Biochemist: The target is a nucleotidyltransferase domain-containing protein from Oscillospiraceae, possibly just one domain: MANMNQARLEELTGIISRTVTAEQVYLFGSYAYGTPNEDSDLDLYVVIPDGSIPPAEAVKRIRRALCPVQDMPMDVVACRASTFRQRQQGPSLERTIARKGVLLYGQPEPEQRMA

The starting nanobody, numbered sequentially rather than by an antibody scheme: QVKLEESGGGLVQAGGSLRLSCAASERTVGRHPRAWFRQAPGAEREFVAVINLLFDETYYADSVKGRFTISRDNAKVTVYLQMNNLKREDTAVYFCAVRAQVFIGKTPEDFIYWGQGTQVTVSS

Predicted starting complex, target first:
Amino acid sequence: MANMNQARLEELTGIISRTVTAEQVYLFGSYAYGTPNEDSDLDLYVVIPDGSIPPAEAVKRIRRALCPVQDMPMDVVACRASTFRQRQQGPSLERTIARKGVLLYGQPEPEQRMA
Amino acid sequence: QVKLEESGGGLVQAGGSLRLSCAASERTVGRHPRAWFRQAPGAEREFVAVINLLFDETYYADSVKGRFTISRDNAKVTVYLQMNNLKREDTAVYFCAVRAQVFIGKTPEDFIYWGQGTQVTVSS
């Protein structure tokens, strides 16, 4: 984990959550379940409410908000909550994130809670 | 459904040592904070230690700093609590817990999955 730590990740997550209404924010990719190096992207997935702004607009706003503080490559993906759940039903990035991703903001999917 | 299993509790003399283990049923929580709490009879659960498994950053209650060490195995499935120089005040049921977020928490309300607990008793 070269230059990434809890305080830095918490700062970035806070910027995202103040910029758009998000139900969840996940970390995925090498920082979540791989072996990141100095060239690795910070991969962030933002789940937004179904009735909110379009995902492409959410990504644009988030990238603009992160730009002044960005010191490493970052990928930002956004998706509506219903689409996130639907894609989990088969092989997908969303299913991998739901199973192996690291929750940065919001509540876990219902199946991750105590039975 | 995540299950946590604590082990390593028992009876020990003051000044002695014990090592607690907390094994998780799922690797998917291996990057989420894993914490130890303890509860003496008639008391509320109190924070003991937490590790941020994503960054290997550790945090301790003031009452255990310098005596207790939290660590993990290479797979981040099992988290340990090494308890040295044990005192009578350390007598409690020790619980392992997982937070659903990556950022550490220090209160019981921050944590969603809990083990059944393991008893630690420190005698005179």
């Amino acid at each position: 984990m070269a230059n990434m730590n809890q305080a830095r990740l918490e700062e970035l997550t806070g910027i995202i959550s103040r910029t758009v209404t998000a139900e969840q924010v996940y970390l995925f990719g090498s920082y979540a379940y791989g072996t990141p190096n100095e060239d690795s992207d910070l991969d962030l997935y933002v789940v937004i409410p179904d009735g909110s702004i379009p995902p492409a607009e959410a990504v644009k706003r988030i990238r603009r908000a992160l730009c002044p503080v960005q010191d490493m490559p970052m990928d930002v993906v956004a998706c509506r909550a219903s689409t996130f759940r639907q894609r989990q039903q088969g092989p997908s990035l969303e299913r991998t994130i739901a199973r192996k991703g690291v929750l940065l903001y919001g509540q876990p999917e219902p199946e991750q809670r105590m039975a | 459904q995540v299950k946590l299993e604590e082990s390593g509790g028992g009876l020990v003399q003051a000044g002695g040592s014990l090592r607690l283990s907390c094994a998780a049923s799922e690797r998917t929580v291996g990057r989420h904070p894993r914490a130890w709490f303890r509860q003496a009879p008639g008391a509320e659960r109190e924070f003991v230690a937490v590790i941020n498994l994503l960054f290997d950053e550790t945090y301790y209650a003031d009452s255990v700093k310098g005596r207790f060490t939290i660590s993990r195995d290479n797979a981040k499935v099992t988290v340990y609590l090494q308890m040295n120089n044990l005192k009578r005040e350390d007598t409690a049921v020790y619980f392992c817990a997982v937070r659903a977020q990556v950022f550490i928490g220090k209160t019981p309300e921050d944590f969603i999955y809990w083990g059944q607990g393991t008893q630690v008793t420190v005698s005179s």

Where does it sit?

Structural biologist: All structures and outcomes here are computed, with no experimental measurement behind them. The site spans the target's N-terminus, a helix bearing Gln6, Leu9, Glu10 and Thr13, and a strand from Val102 to Tyr105. The nanobody's CDR2 meets the N-terminal region, CDR3 meets both helix and strand, and CDR1 reaches the target's Ala32 and Arg99.

Biochemist: The first step is P33I+Q101I. What does it do?

Structural biologist: Pro33 in CDR1 has no lasting contact, while Gln101 in CDR3 grazes the target's Leu103, Leu104 and Gly106. The variant ranks far higher and becomes the incumbent. Ile101 rests against target Leu103, Leu104 and Tyr105, Ile33 brushes Gln6, and some CDR1 contacts disappear. Covering the hydrophobic strand probably helps, though neither replacement is isolated.

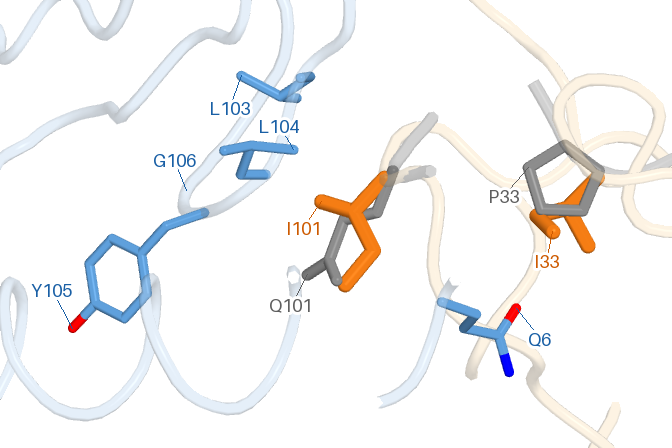
Q101I and P33I beside target Gln6 and Leu103 to Gly106, with old side chains gray, new ones orange and target residues blue. Only one of the repeated predictions is pictured each time, with dashes for its possible hydrogen bonds; only those that persist from model to model count as bonds in the text.

Biochemist: And G105S, in CDR3?

Structural biologist: Gly105 makes no persistent contact. The modelled interface improves, so serine is carried forward. It doesn't engage the target either. A like-charge approach between binder Glu26 and target Glu111 vanishes, but local contacts don't explain the gain.

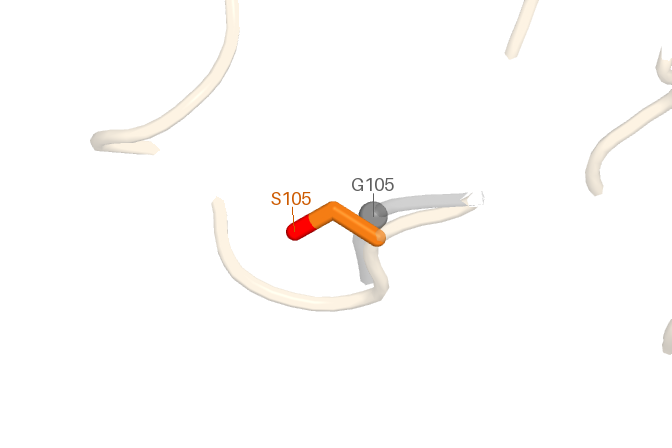
G105S, with no target residue near enough to draw.

Biochemist: What about V29K+G30L+N52S?

Structural biologist: In CDR1, Val29 skims target Arg99 and Lys100, and Gly30 skims Lys100 to Val102. Asn52 in CDR2 hydrogen-bonds to target Gln6. This scores below the incumbent. Both CDR1 positions lose touch, and Ser52 only brushes Gln6. Serine may be too short for that bond, though any of the replacements could contribute.

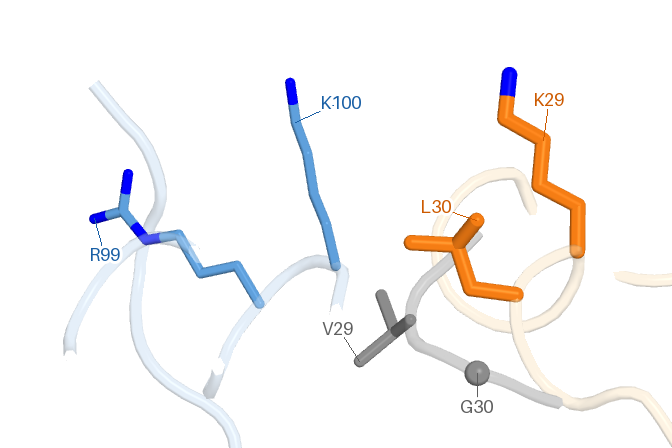
V29K and G30L near target Arg99 and Lys100, with the old binder laid onto the new pose.

Biochemist: How does L54F fare?

Structural biologist: Leu54 in CDR2 leans on target Val102. The ranking is essentially unchanged, so leucine stays. Phenylalanine also reaches target Leu27, but binder Glu57 loses its hydrogen bond to the Gln6 backbone, perhaps cancelling the benefit.

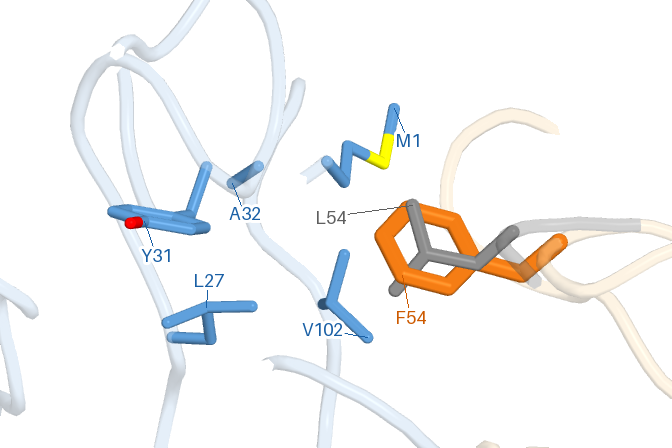
L54F among target Met1, Leu27, Tyr31, Ala32 and Val102.

Biochemist: Next, V29Y+I101R+F103S.

Structural biologist: Val29 lightly touches target Arg99 and Lys100, Ile101 covers the strand, and Phe103 in CDR3 nestles against target Gln6, Leu9, Glu10, Thr13 and Leu104. The modelled interaction gets far weaker, with no reliable placement. Putting polar side chains at two hydrophobic contacts is a plausible cause.

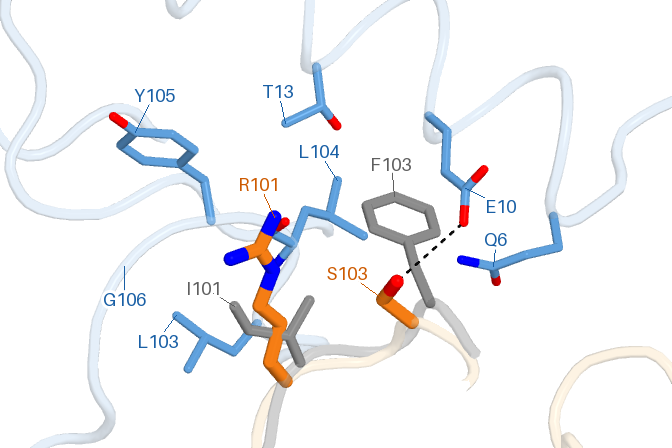
F103S and I101R beside target Gln6, Glu10, Thr13 and Leu103 to Gly106.

Biochemist: And F55T+E57N+F103N?

Structural biologist: In CDR2, Phe55 lies against target Met4, Asn5, Gln6 and Leu9, and Glu57 bonds to the Gln6 backbone. Phe103 spans helix and strand. The design ranks far lower, and its position is uncertain. Small polar residues presumably cannot fill the space of those rings.

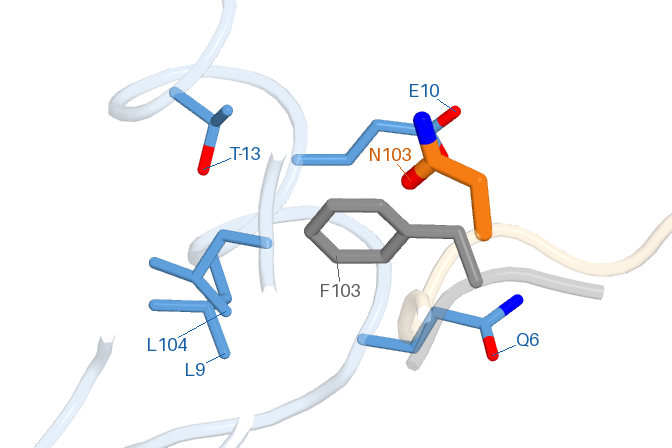
F103N near target Gln6, Leu9, Glu10, Thr13 and Leu104, with the variant laid onto the earlier pose.

Biochemist: What happens with F55Y+I101V+F103P?

Structural biologist: Phe55 covers the target's N-terminal region, Ile101 the strand, and Phe103 the helix. The modelled interface deteriorates sharply, leaving no trustworthy contacts to read. Proline removes a ring's reach and constrains the backbone, which may matter, but the other replacements aren't cleared.

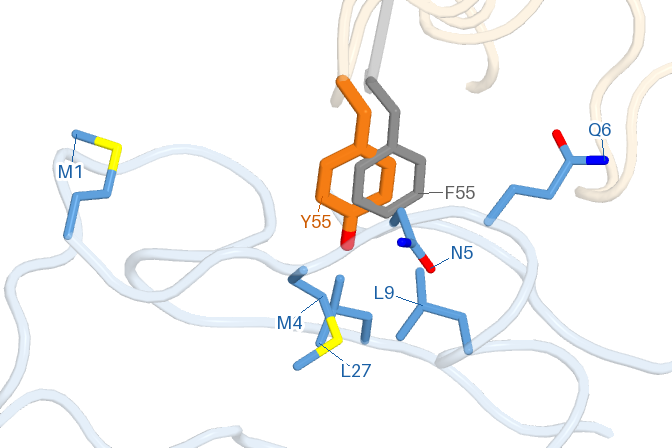
F55Y beside target Met1, Met4, Asn5, Gln6, Leu9 and Leu27.

Biochemist: And V29D alone?

Structural biologist: Val29 sits at the fringe, by target Arg99 and Lys100. The result is level with the incumbent, which stays. Asp29 settles against Lys100, but opposite charges bring no evident benefit, perhaps because water screens them.

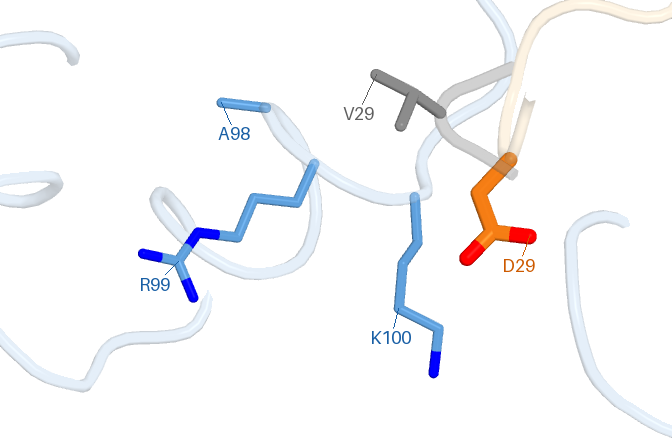
V29D near target Ala98, Arg99 and Lys100.

Biochemist: Then V29D+R31L+L53R?

Structural biologist: Val29 has that same light contact, Arg31 in CDR1 forms a salt bridge with target Glu111, and Leu53 in CDR2 holds nothing. Again the ranking hardly moves, and nothing is kept. Asp29 grazes Arg99, while Leu31 and Arg53 stay clear of the target. The salt bridge seems dispensable here.

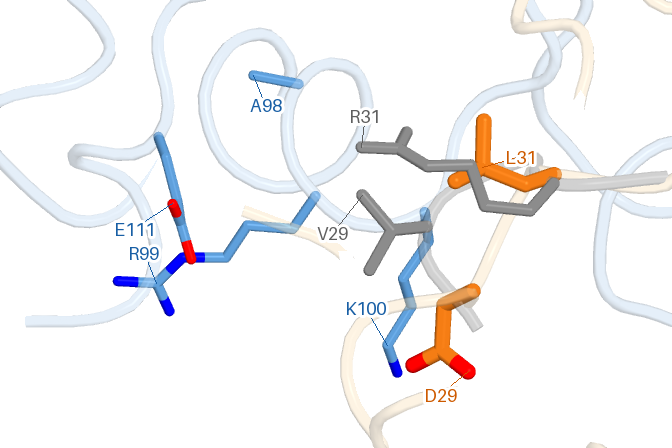
V29D and R31L with target Ala98, Arg99, Lys100 and Glu111.

Biochemist: What does V29K+I104H+F111Y do?

Structural biologist: Val29 skirts the target's basic pair. In CDR3, Ile104 rests on target Gln6, and Phe111 has no regular contact. This scores above the incumbent and takes its place. His104 hydrogen-bonds to Gln6 through both backbone and side chain, and binder Tyr59 gains a bond to it too. Lys29 lies against target Lys100, while Tyr111 remains unengaged. Satisfying the Gln6 amide is a likely reason, although the replacements come together.

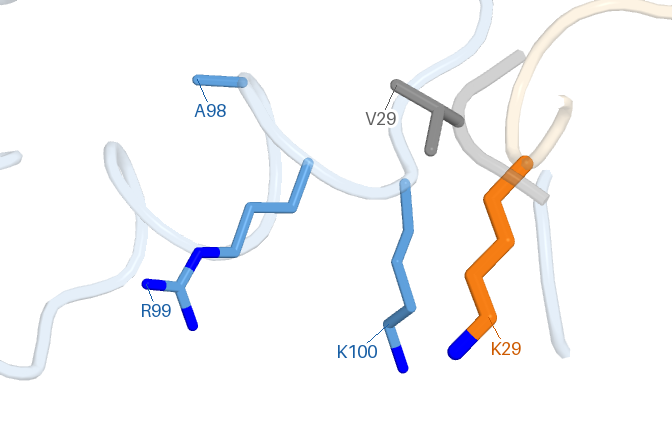
V29K beside target Ala98, Arg99 and Lys100.

Biochemist: Next comes V102I+H104L.

Structural biologist: Binder Val102 touches the target's own Val102 and makes a backbone hydrogen bond with target Leu103, while His104 bonds to Gln6. The modelled interaction gets weaker. Ile102 keeps its contacts and adds target Leu104, but the leucine at binder position 104 merely leans on Gln6. Tyr59 loses its bond, and binder Leu54 leaves target Val102. The lost bonds to Gln6 may explain the drop.

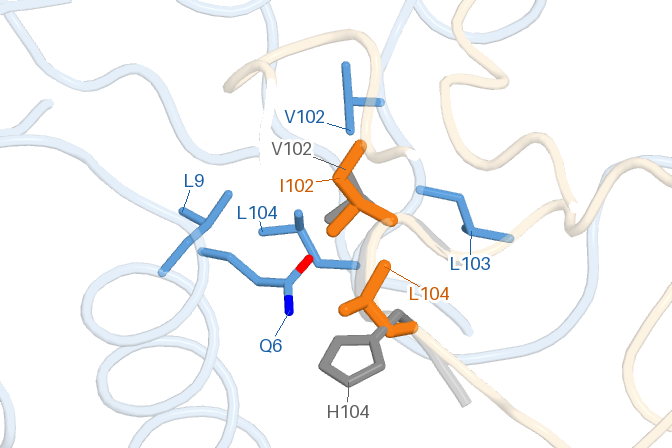
V102I and H104L among target Gln6, Leu9, Val102, Leu103 and Leu104.

Biochemist: And I101K by itself?

Structural biologist: Ile101 lies across target Leu103, Leu104 and Tyr105. With lysine, the design ranks far lower and cannot be placed dependably. This isolates the position: the strand apparently favors a nonpolar partner over a flexible, charged one, consistent with the earlier arginine variant.

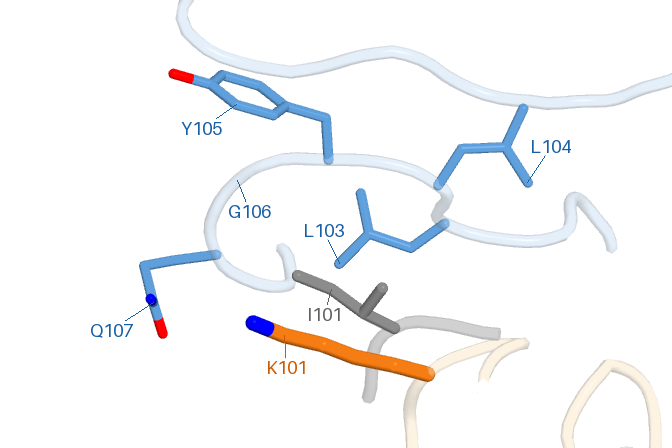
I101K beside target Leu103 to Gln107.

Biochemist: How about F55R+I112F?

Structural biologist: Phe55 contacts target Met1, Met4, Asn5, Gln6 and Leu9, whereas Ile112 in CDR3 has no stable partner. The variant scores far below the incumbent, without a credible arrangement. A charge among methionines and leucine is the likelier culprit, though that isn't shown separately.

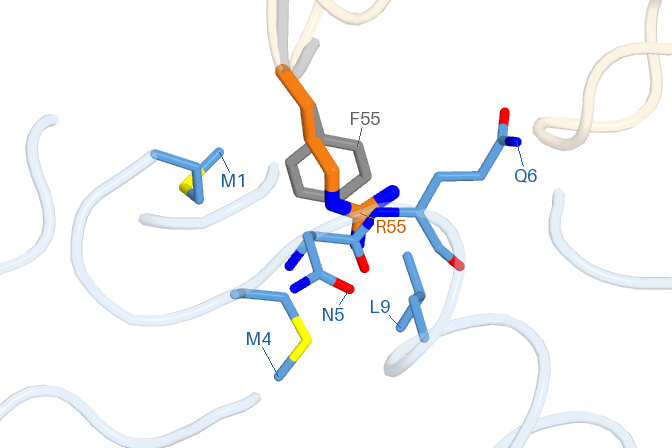
F55R near target Met1, Met4, Asn5, Gln6 and Leu9, with the variant laid onto the earlier pose.

Biochemist: And L54A+A100L?

Structural biologist: Leu54 touches target Met1 and Val102, and Ala100 in CDR3 sits against target Pro108. The modelled interface deteriorates greatly, and the docking is uncertain. Ala54 might leave a gap, or Leu100 might crowd the proline.

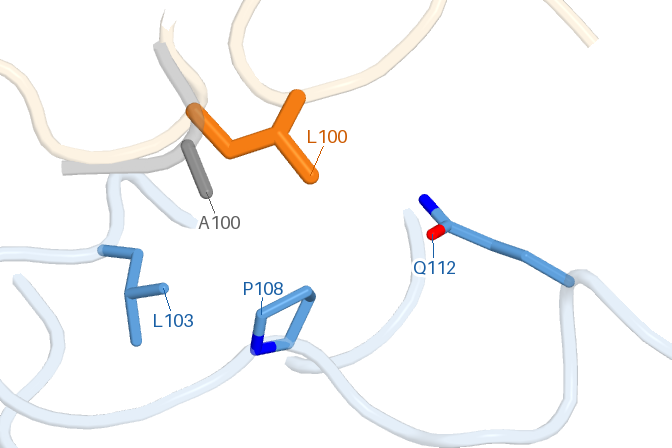
A100L near target Leu103, Pro108 and Gln112.

Biochemist: What about A100S+F103A?

Structural biologist: Ala100 meets target Pro108, and Phe103 bridges the helix and target Leu104. The modelled interaction becomes much weaker, with no well-defined complex. Losing the ring would fit the other variants at position 103, although serine may also cost something.

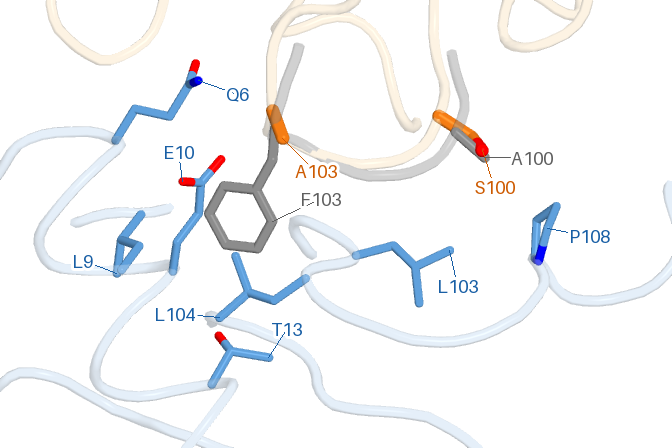
F103A and A100S with target Gln6, Leu9, Glu10, Thr13, Leu103, Leu104 and Pro108.

Biochemist: And H32N+L54I+F55Y?

Structural biologist: His32 in CDR1 rests against target Val102, Leu54 against Met1 and Val102, and Phe55 against the N-terminal region. This ranks far lower, and its placement is unreliable. The replacements look mild, but altered branching or an added hydroxyl could upset a close fit. Their effects can't be separated.

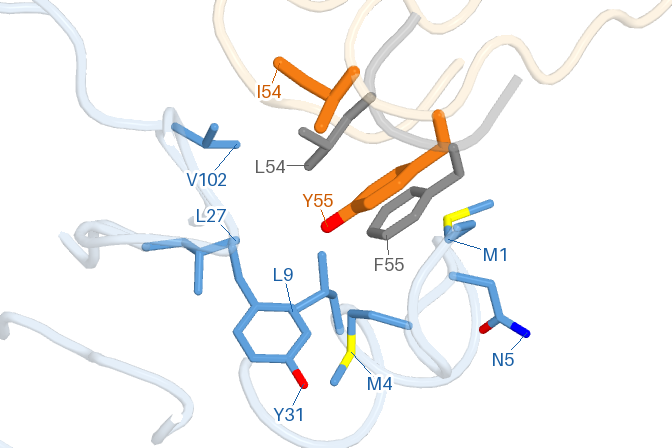
F55Y and L54I among target Met1, Met4, Asn5, Leu9, Leu27, Tyr31 and Val102.

Biochemist: Which design comes out best overall?

Structural biologist: The one carrying V29K+P33I+Q101I+I104H+G105S+F111Y. It ranks far higher than the start, and its interface is confidently predicted.

Its sequence: QVKLEESGGGLVQAGGSLRLSCAASERTKGRHIRAWFRQAPGAEREFVAVINLLFDETYYADSVKGRFTISRDNAKVTVYLQMNNLKREDTAVYFCAVRAIVFHSKTPEDYIYWGQGTQVTVSS

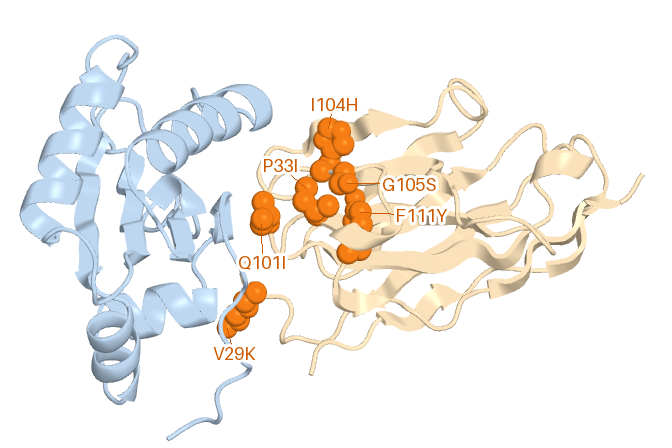
The whole final complex, with the target pale blue, the binder pale orange and side chains that differ from the start as orange spheres.

Biochemist: So what does this target want from a binder?

Structural biologist: The predictions favor hydrophobic coverage of the helix and strand, with hydrogen bonds around target Gln6. On the binder, that means isoleucine at 101 along the strand, and phenylalanines at 55, by the N-terminus, and 103, between helix and strand. Binder Val102 supplies a backbone bond to target Leu103, and the small Ala100 fits against Pro108. Position 54 accepts leucine or phenylalanine. Binder Asn52, Glu57, Tyr59 and His104 provide polar partners for Gln6. Ser105 is favored for unclear reasons, and positions 29, 31 and 53 appear more tolerant.

The predictions argue against lysine at 101, most directly, and against giving up hydrogen bonds to Gln6. They also disfavor replacing Phe55 or Phe103: every such variant ranks far lower, though always with other replacements alongside.